Client: The site on this clostridial nuclease mixes greasy side chains with charges of both signs. How can a nanobody cover the hydrocarbon without leaving those charges stranded?

The target sequence is: MKDIPLESNIQKDILKYLKSRNDCWFFKAHSGSSYSSKGTPDIIGHYRGLFVGFEVKRPKVGVLSDLQANTIRKINTTGGRAYIVTSVEEVKEILENVG

The starting nanobody is: QVQLQESGGGLVMTGGSLRLSCAVSGRTIEDLTMAWFRQAPGKEREFVSGMRGNDGKTYSADSVKDRFTISRDKTKNTVYLQMNSLKPEDTAVYYCAATWSWTPKIRRSAEDYDYWGQGTQVTVSS

Here is the predicted structure of the unmutated complex.
Amino acid sequence: MKDIPLESNIQKDILKYLKSRNDCWFFKAHSGSSYSSKGTPDIIGHYRGLFVGFEVKRPKVGVLSDLQANTIRKINTTGGRAYIVTSVEEVKEILENVG
Amino acid sequence: QVQLQESGGGLVMTGGSLRLSCAVSGRTIEDLTMAWFRQAPGKEREFVSGMRGNDGKTYSADSVKDRFTISRDKTKNTVYLQMNSLKPEDTAVYYCAATWSWTPKIRRSAEDYDYWGQGTQVTVSS
């Protein structure tokens, strides 16, 4: 458990990276409302017009709920892309391959 | 909960073949990255071969990639490891493991896998 970053720190780094680019627009999805869509990925937006969601998890200790998994599957089977990521490096790799 | 059950292990002569099976319940294998690991006595579990469920992409360790092939049958929700040209150094307990798909690479470290089978013994004799 030593040296595993908090999920919020990973999210912050990913958002900083995404905001530095000129070919995408992403934001942190809000949660906690009884009217919000449960299972929505933490960070959603578009990359060159394609809907993309990133579910952020801490490496080794992060847990994905069934609701999150079902939502990710739905996005991926309906024309969008959604991924589970543990670092900015994985986001960079994804964007290199999507586009 | 996802449950995994290996079968197909046994004793085989050097140069022989075996096919391991991993039956999965609780979740479709299309949502999972499935992998085979092995553990020889006194050694740590090592990655053998894996398949990402959402697109079927595979990756195998260099030591086995010319001899072992991972495959699946989605209708039986089962993953297989075809092991050909077996050598004594392949002797180990083989484990089926699973984690969620939708990652940029197939995870290769045992701590990245959430679900484990009980293991099946493969013994390769001279």

Consultant: All structures and binding effects here are estimates from modeling, with no experimental test. Numbering runs sequentially along each chain, without an antibody scheme.

The nanobody's CDR3 lays W100 against target L64 and A69, and W102 against A69, I72, R73 and I84, with a backbone-to-backbone hydrogen bond to I84. Its P104 rests on target E90, E93 and I94, while K105, R107 and E111 form salt bridges to E93, E90 and K60 respectively. In CDR1, R27 pairs with target D66 and D31 with target R73. Each mutant is compared with the parent, meaning the best design so far.

Client: What happens with R27→K and P104→N?

Consultant: That mutant is a much poorer predicted binder. In the parent, R27 bridges to target D66 and hydrogen-bonds to N70, despite sitting near the positive R73. Lysine keeps the charge with fewer hydrogen-bond donors, while asparagine puts a polar amide beside target I94. The mutant has no reliable placement, so its contacts are unknown and either edit could be responsible.

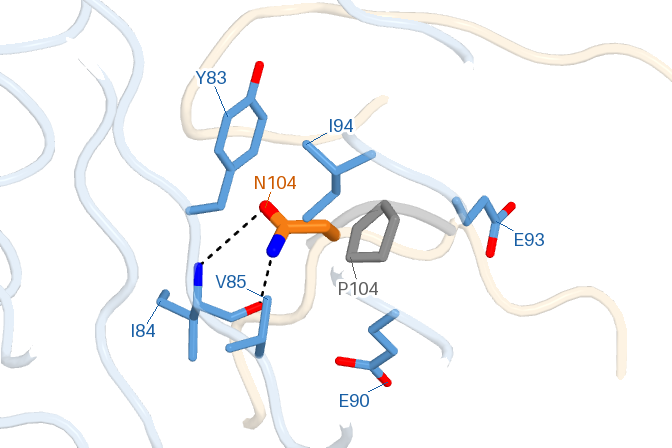
P104→N near target E90, E93 and I94, with the old side chain gray, the new one orange and target residues blue. These views use one predicted model apiece and draw its polar contacts as dashes; a bond that most other predictions lack is treated as absent in the text.

Client: And S101→N with R107→S, both in CDR3?

Consultant: Expect a far weaker binder, with no dependable docking. S101 only grazes target I84, but R107 supplies the salt bridge to E90. Short, neutral serine cannot replace that charge, which plausibly contributes.

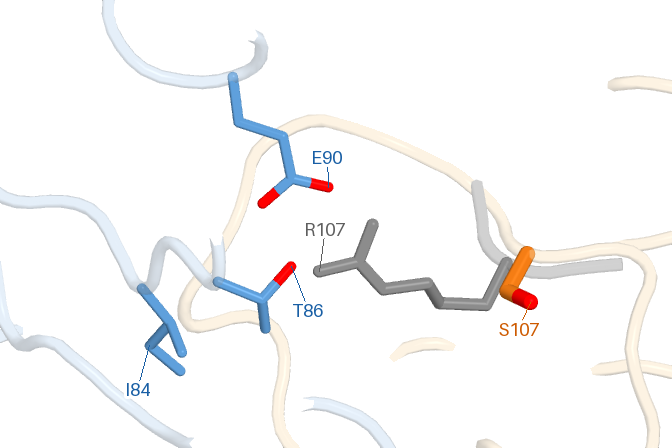
R107→S near target I84, T86 and E90, overlaid on the parent's pose.

Client: Suppose we combine R27→Y, D31→N, S101→G and D112→E.

Consultant: The result is a much poorer predicted binder, and its position is uncertain. Both CDR1 charges disappear, and with them the means to pair with target D66 and R73. Glycine may also loosen CDR3, while the longer acid replaces a residue that only skims target K60. These effects cannot be separated.

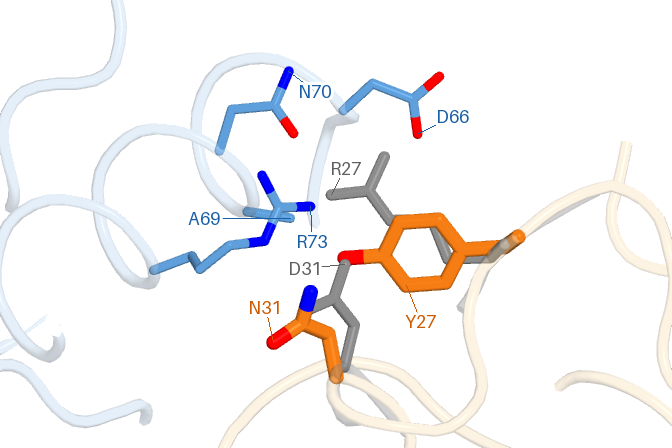
R27→Y and D31→N near target D66, N70 and R73, overlaid on the parent's pose.

Client: How about R27→Y, S101→N, T103→D and P104→L?

Consultant: This mutant is expected to be a far weaker binder. No convincing complex emerges. Besides giving up the charge facing target D66 and the proline's backbone restraint, it puts an acid where T103 brushes target I84. A charge beside that hydrocarbon could be costly.

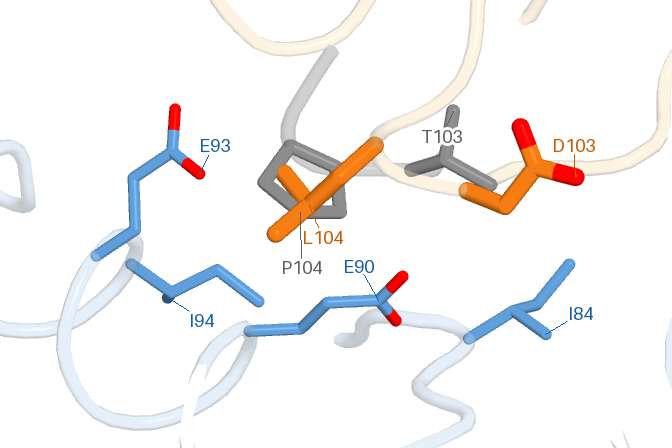
P104→L and T103→D near target I84, E90, E93 and I94.

Client: What about rewriting a stretch of CDR3 with S101→N, W102→V, T103→W and P104→Y?

Consultant: It makes a much poorer predicted binder, without a settled orientation. The parent's W102 spans from the target helix bearing A69, I72 and R73 to the strand bearing I84. Valine is too small to cover that area, and new rings further along the loop may be unable to compensate.

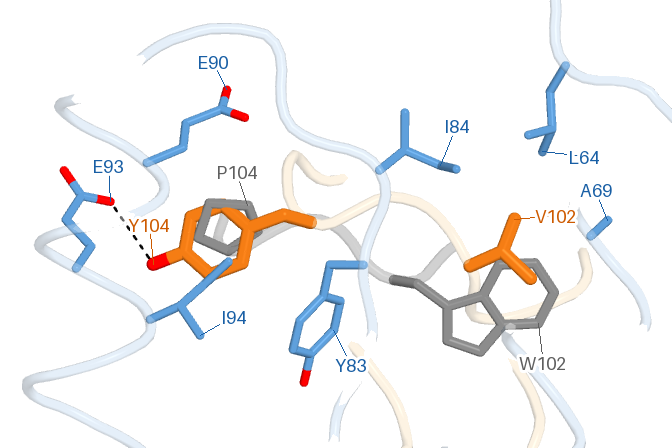
W102→V and P104→Y near target L64, A69, I84 and I94.

Client: Do W100→M and P104→F change the prediction?

Consultant: Yes, to a far weaker binder with no trustworthy placement. Methionine replaces the flat ring against target L64 and A69 with a flexible chain, and phenylalanine may crowd the spot beside E90 and I94. Both are hydrophobic, so greasiness alone seems insufficient.

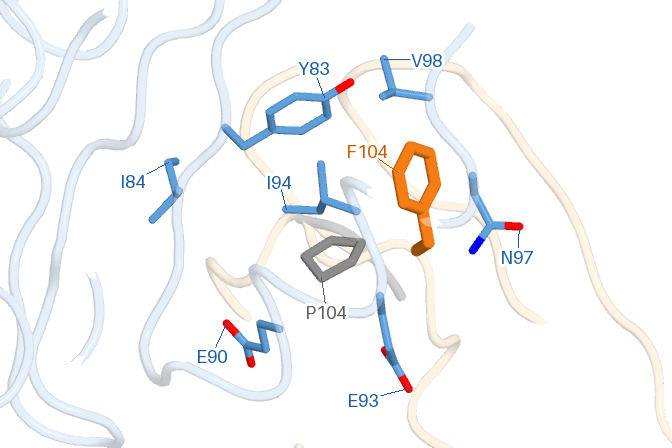
P104→F near target Y83, E90, E93 and I94.

Client: Take W102→L, T103→M, P104→M and K105→R.

Consultant: Together they give a much poorer predicted binder, whose docking is unresolved. Arginine retains the charge facing target E93, but leucine offers less surface to A69, I72 and I84 than tryptophan does. That loss, or the flexible methionines, could leave the loop poorly seated.

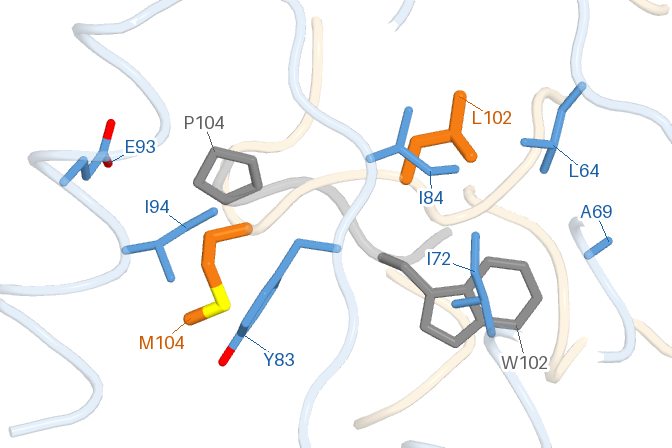
W102→L and P104→M near target A69, I72, I84 and I94, overlaid on the parent's pose.

Client: What do D31→V and D112→L do?

Consultant: They are expected to make a far weaker binder, lacking a well-defined complex. D112 has only a glancing contact with target K60, whereas D31 forms a salt bridge with R73. Valine would leave that arginine without its partner, a reasonable suspect.

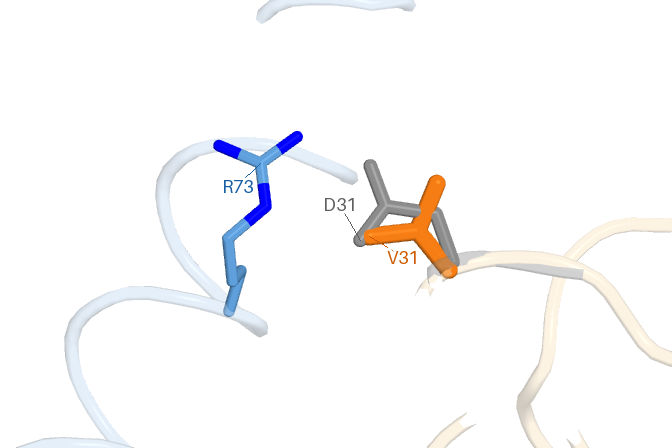
D31→V beside target R73, overlaid on the parent's pose.

Client: And S101→P alongside R107→N?

Consultant: Here we have a much poorer predicted binder that cannot be placed with confidence. Asparagine, like serine earlier, has no charge to offer target E90. Proline also constrains the backbone just before W102, possibly disturbing its hydrogen bond to target I84.

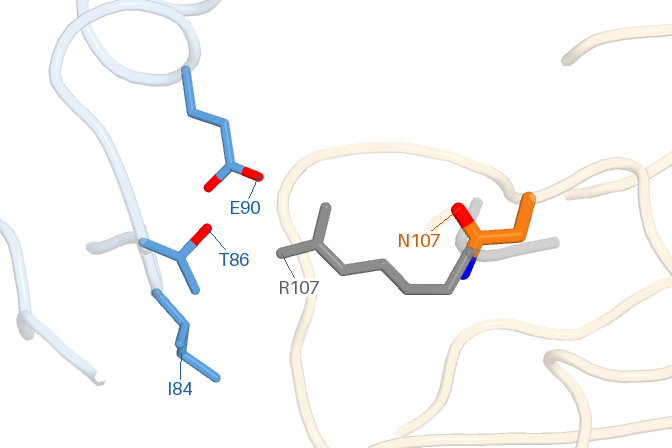
R107→N near target I84, T86 and E90.

Client: How does R27→L with T103→Q fare?

Consultant: A far weaker binder is expected, and the docking is unreliable. Leucine can neither pair with target D66 nor hydrogen-bond to N70. Glutamine adds a longer polar group near target I84, so both edits look chemically mismatched, though neither is tested alone.

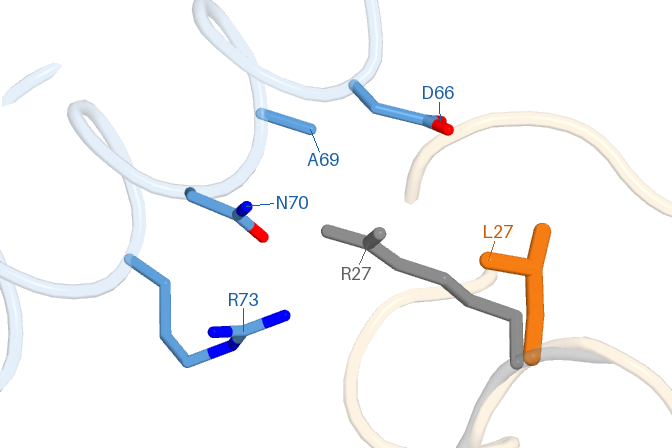
R27→L near target D66, N70 and R73, overlaid on the parent's pose.

Client: What about T103→F, K105→R, D112→Y and Y115→F?

Consultant: This mutant is a better predicted binder and becomes the parent, with all its edits carried forward. F103 lies against target I84 and Y112 against K60, where the old residues scarcely reached. R105 preserves the contact and salt bridge with E93, and position 115 has no lasting target contact either way.

Elsewhere, W100 gains target I84, W102 gains L64, and R27 is no longer close to R73. Fuller coverage of hydrocarbon, including the stem of K60, probably helps, but no single edit can claim the gain.

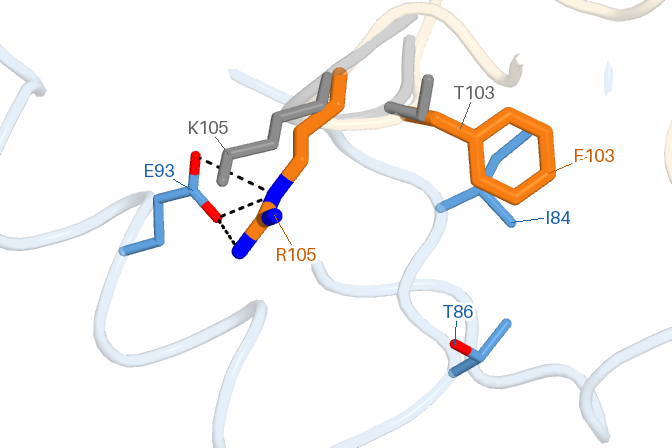
K105→R and T103→F near target I84, T86 and E93.

Client: On that parent, what do P104→V and R107→K give?

Consultant: They give what is expected to be a stronger binder, so both stay in the new parent. P104 in the preceding parent touches target E90 and I94, and V104 also reaches E93. Compact, branched valine may fit well between the isoleucine and the glutamate stems. K107 keeps the salt bridge to E90, suggesting that either positive side chain can serve there.

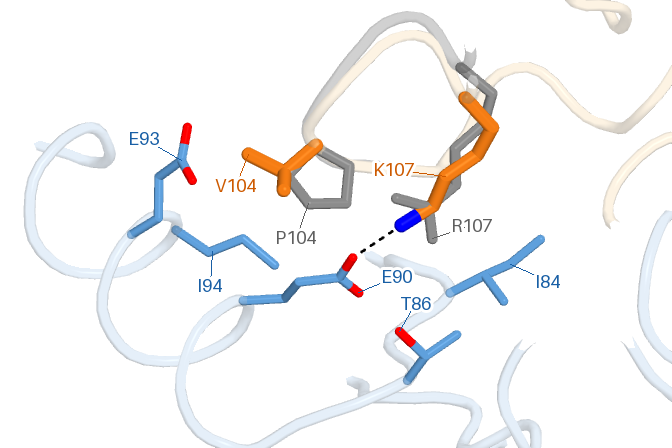
P104→V and R107→K near target E90, E93 and I94.

Client: Now consider W102→D and Y112→H.

Consultant: That is a much poorer predicted binder, and it sits differently on the target. D102 touches target Y83 and I84 and makes a backbone hydrogen bond to N76, but loses the tryptophan's contacts with L64, A69, I72 and R73 and its backbone bond to I84. H112 leaves target P59 and K60 to touch E90 and hydrogen-bond to E93.

F103 moves from target I84 to I72 and R73, W100 loses A69, and R27 trades N70 for the backbone of L64. The new contacts apparently cannot repay the loss of the large ring's fit.

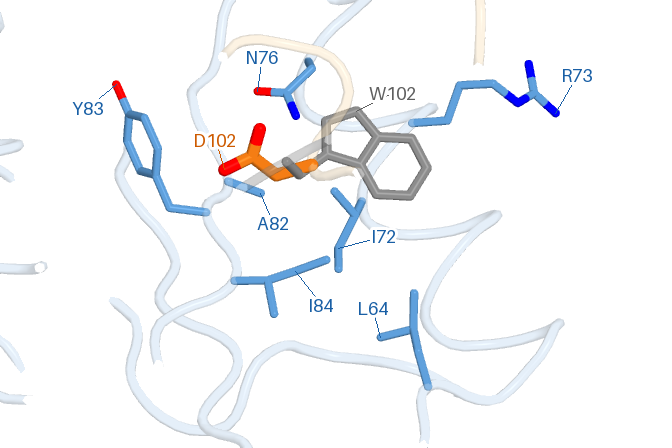
W102→D near target I72, N76, Y83 and I84.

Client: And leucines, V104→L and R105→L?

Consultant: The mutant is expected to be a weaker binder. L104 keeps target E93 and I94 but loses E90. L105 hardly reaches E93 and cannot form the arginine's salt bridge. Y112 also slips off target K60, so the cost may combine a lost charge pair with a less snug loop.

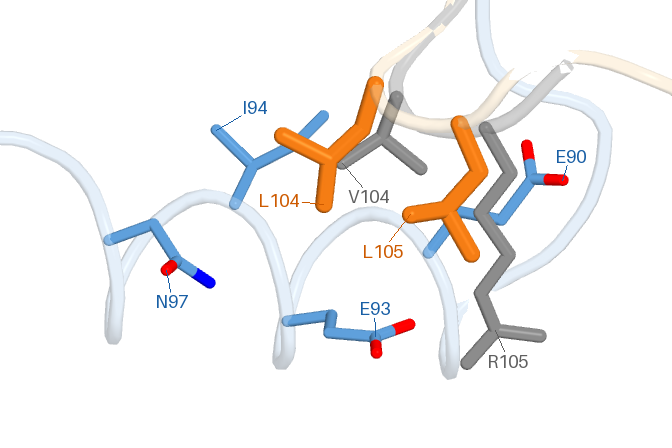
V104→L and R105→L near target E90, E93 and I94.

Client: What follows from D31→S and E111→L?

Consultant: A much poorer predicted binder, with no credible placement. In this parent, D31 both rests against target R73 and bridges to it, while E111 lies against K60 without its original salt bridge. Removing acids that face positive residues probably hurts, consistent with the other mutants that neutralize D31.

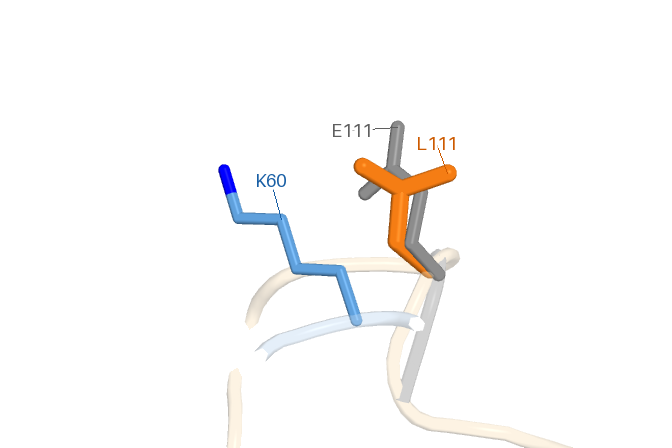
E111→L beside target K60, overlaid on the parent's pose.

Client: How do W102→F and F103→S compare with the parent?

Consultant: Expect a far weaker binder, its orientation left uncertain. Phenylalanine remains aromatic but is smaller than the tryptophan stretching from target L64 to R73, and serine removes the neighboring ring from I84. Coverage probably suffers at both positions, so phenylalanine at 102 cannot be judged alone.

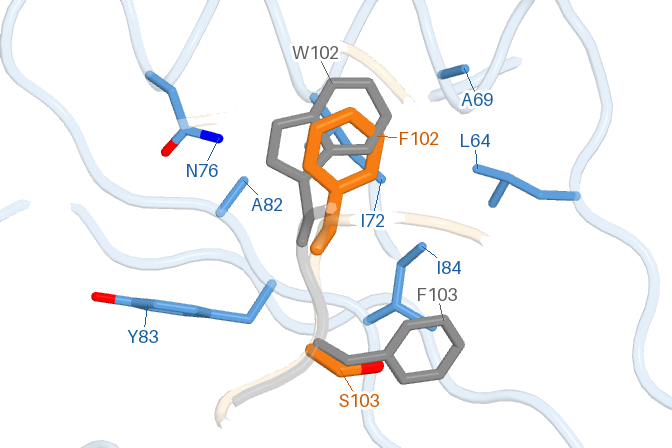
W102→F and F103→S near target L64, A69, I72 and I84.

Client: What about R27→H and S109→E?

Consultant: This one is a poorer predicted binder. H27 makes no persistent target contact, giving up D66 and N70. E109 settles against target K60, which serine only brushed, but forms no salt bridge. The parent's R27 is again close to target R73, yet its polar contacts seem to outweigh that repulsion.

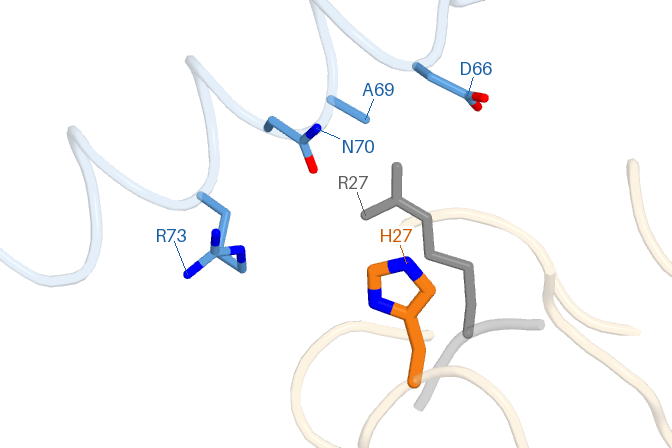
R27→H near target D66, N70 and R73.

Client: And W102→N with Y112→D?

Consultant: The pair is expected to yield a far weaker binder, with no clear docking. Small, polar asparagine cannot reproduce the tryptophan's hydrophobic coverage, and aspartate removes the ring from target P59 and K60. The starting design docks with D112, which makes the edit at 102 the likelier cause.

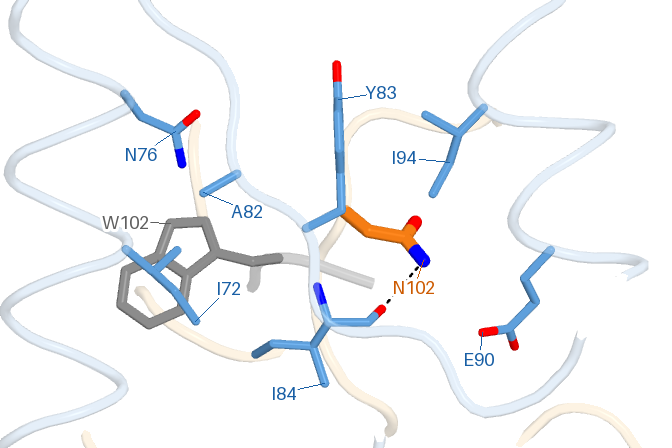
W102→N near target I72, N76, Y83 and I84.

Client: Which design comes out best overall?

Consultant: The one carrying T103→F, P104→V, K105→R, R107→K, D112→Y and Y115→F. It is a much better predicted binder than the start, although its modeled interface is only moderately confident.

Its sequence is: QVQLQESGGGLVMTGGSLRLSCAVSGRTIEDLTMAWFRQAPGKEREFVSGMRGNDGKTYSADSVKDRFTISRDKTKNTVYLQMNSLKPEDTAVYYCAATWSWFVRIKRSAEYYDFWGQGTQVTVSS

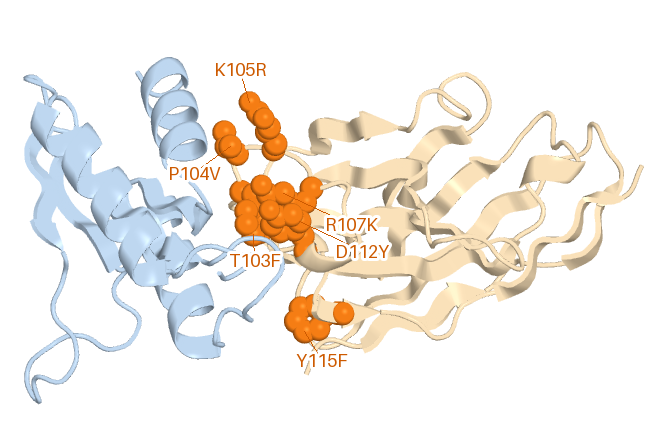
The final complex, with the target pale blue, the nanobody pale orange and side chains that differ from the start as orange spheres.

Client: So what does this target want from a binder?

Consultant: The predictions favor an aromatic center in CDR3: W100, W102 and F103 around target I84, with W102 also spanning L64, A69, I72 and R73 and bonding to the I84 backbone. Beside it they favor compact valine at 104 against target I94, and tyrosine at 112 over P59 and K60.

At the rim they favor complementary charges: positive side chains at 105 and 107 for target E93 and E90, arginine at 27 for D66 and N70, and acids at 31 and 111 facing R73 and K60.

Every mutant combines edits, so these preferences are inferences. The predictions argue against shrinking either tryptophan, putting small or polar residues at 103, placing bulky ones at 104, or neutralizing the charged rim.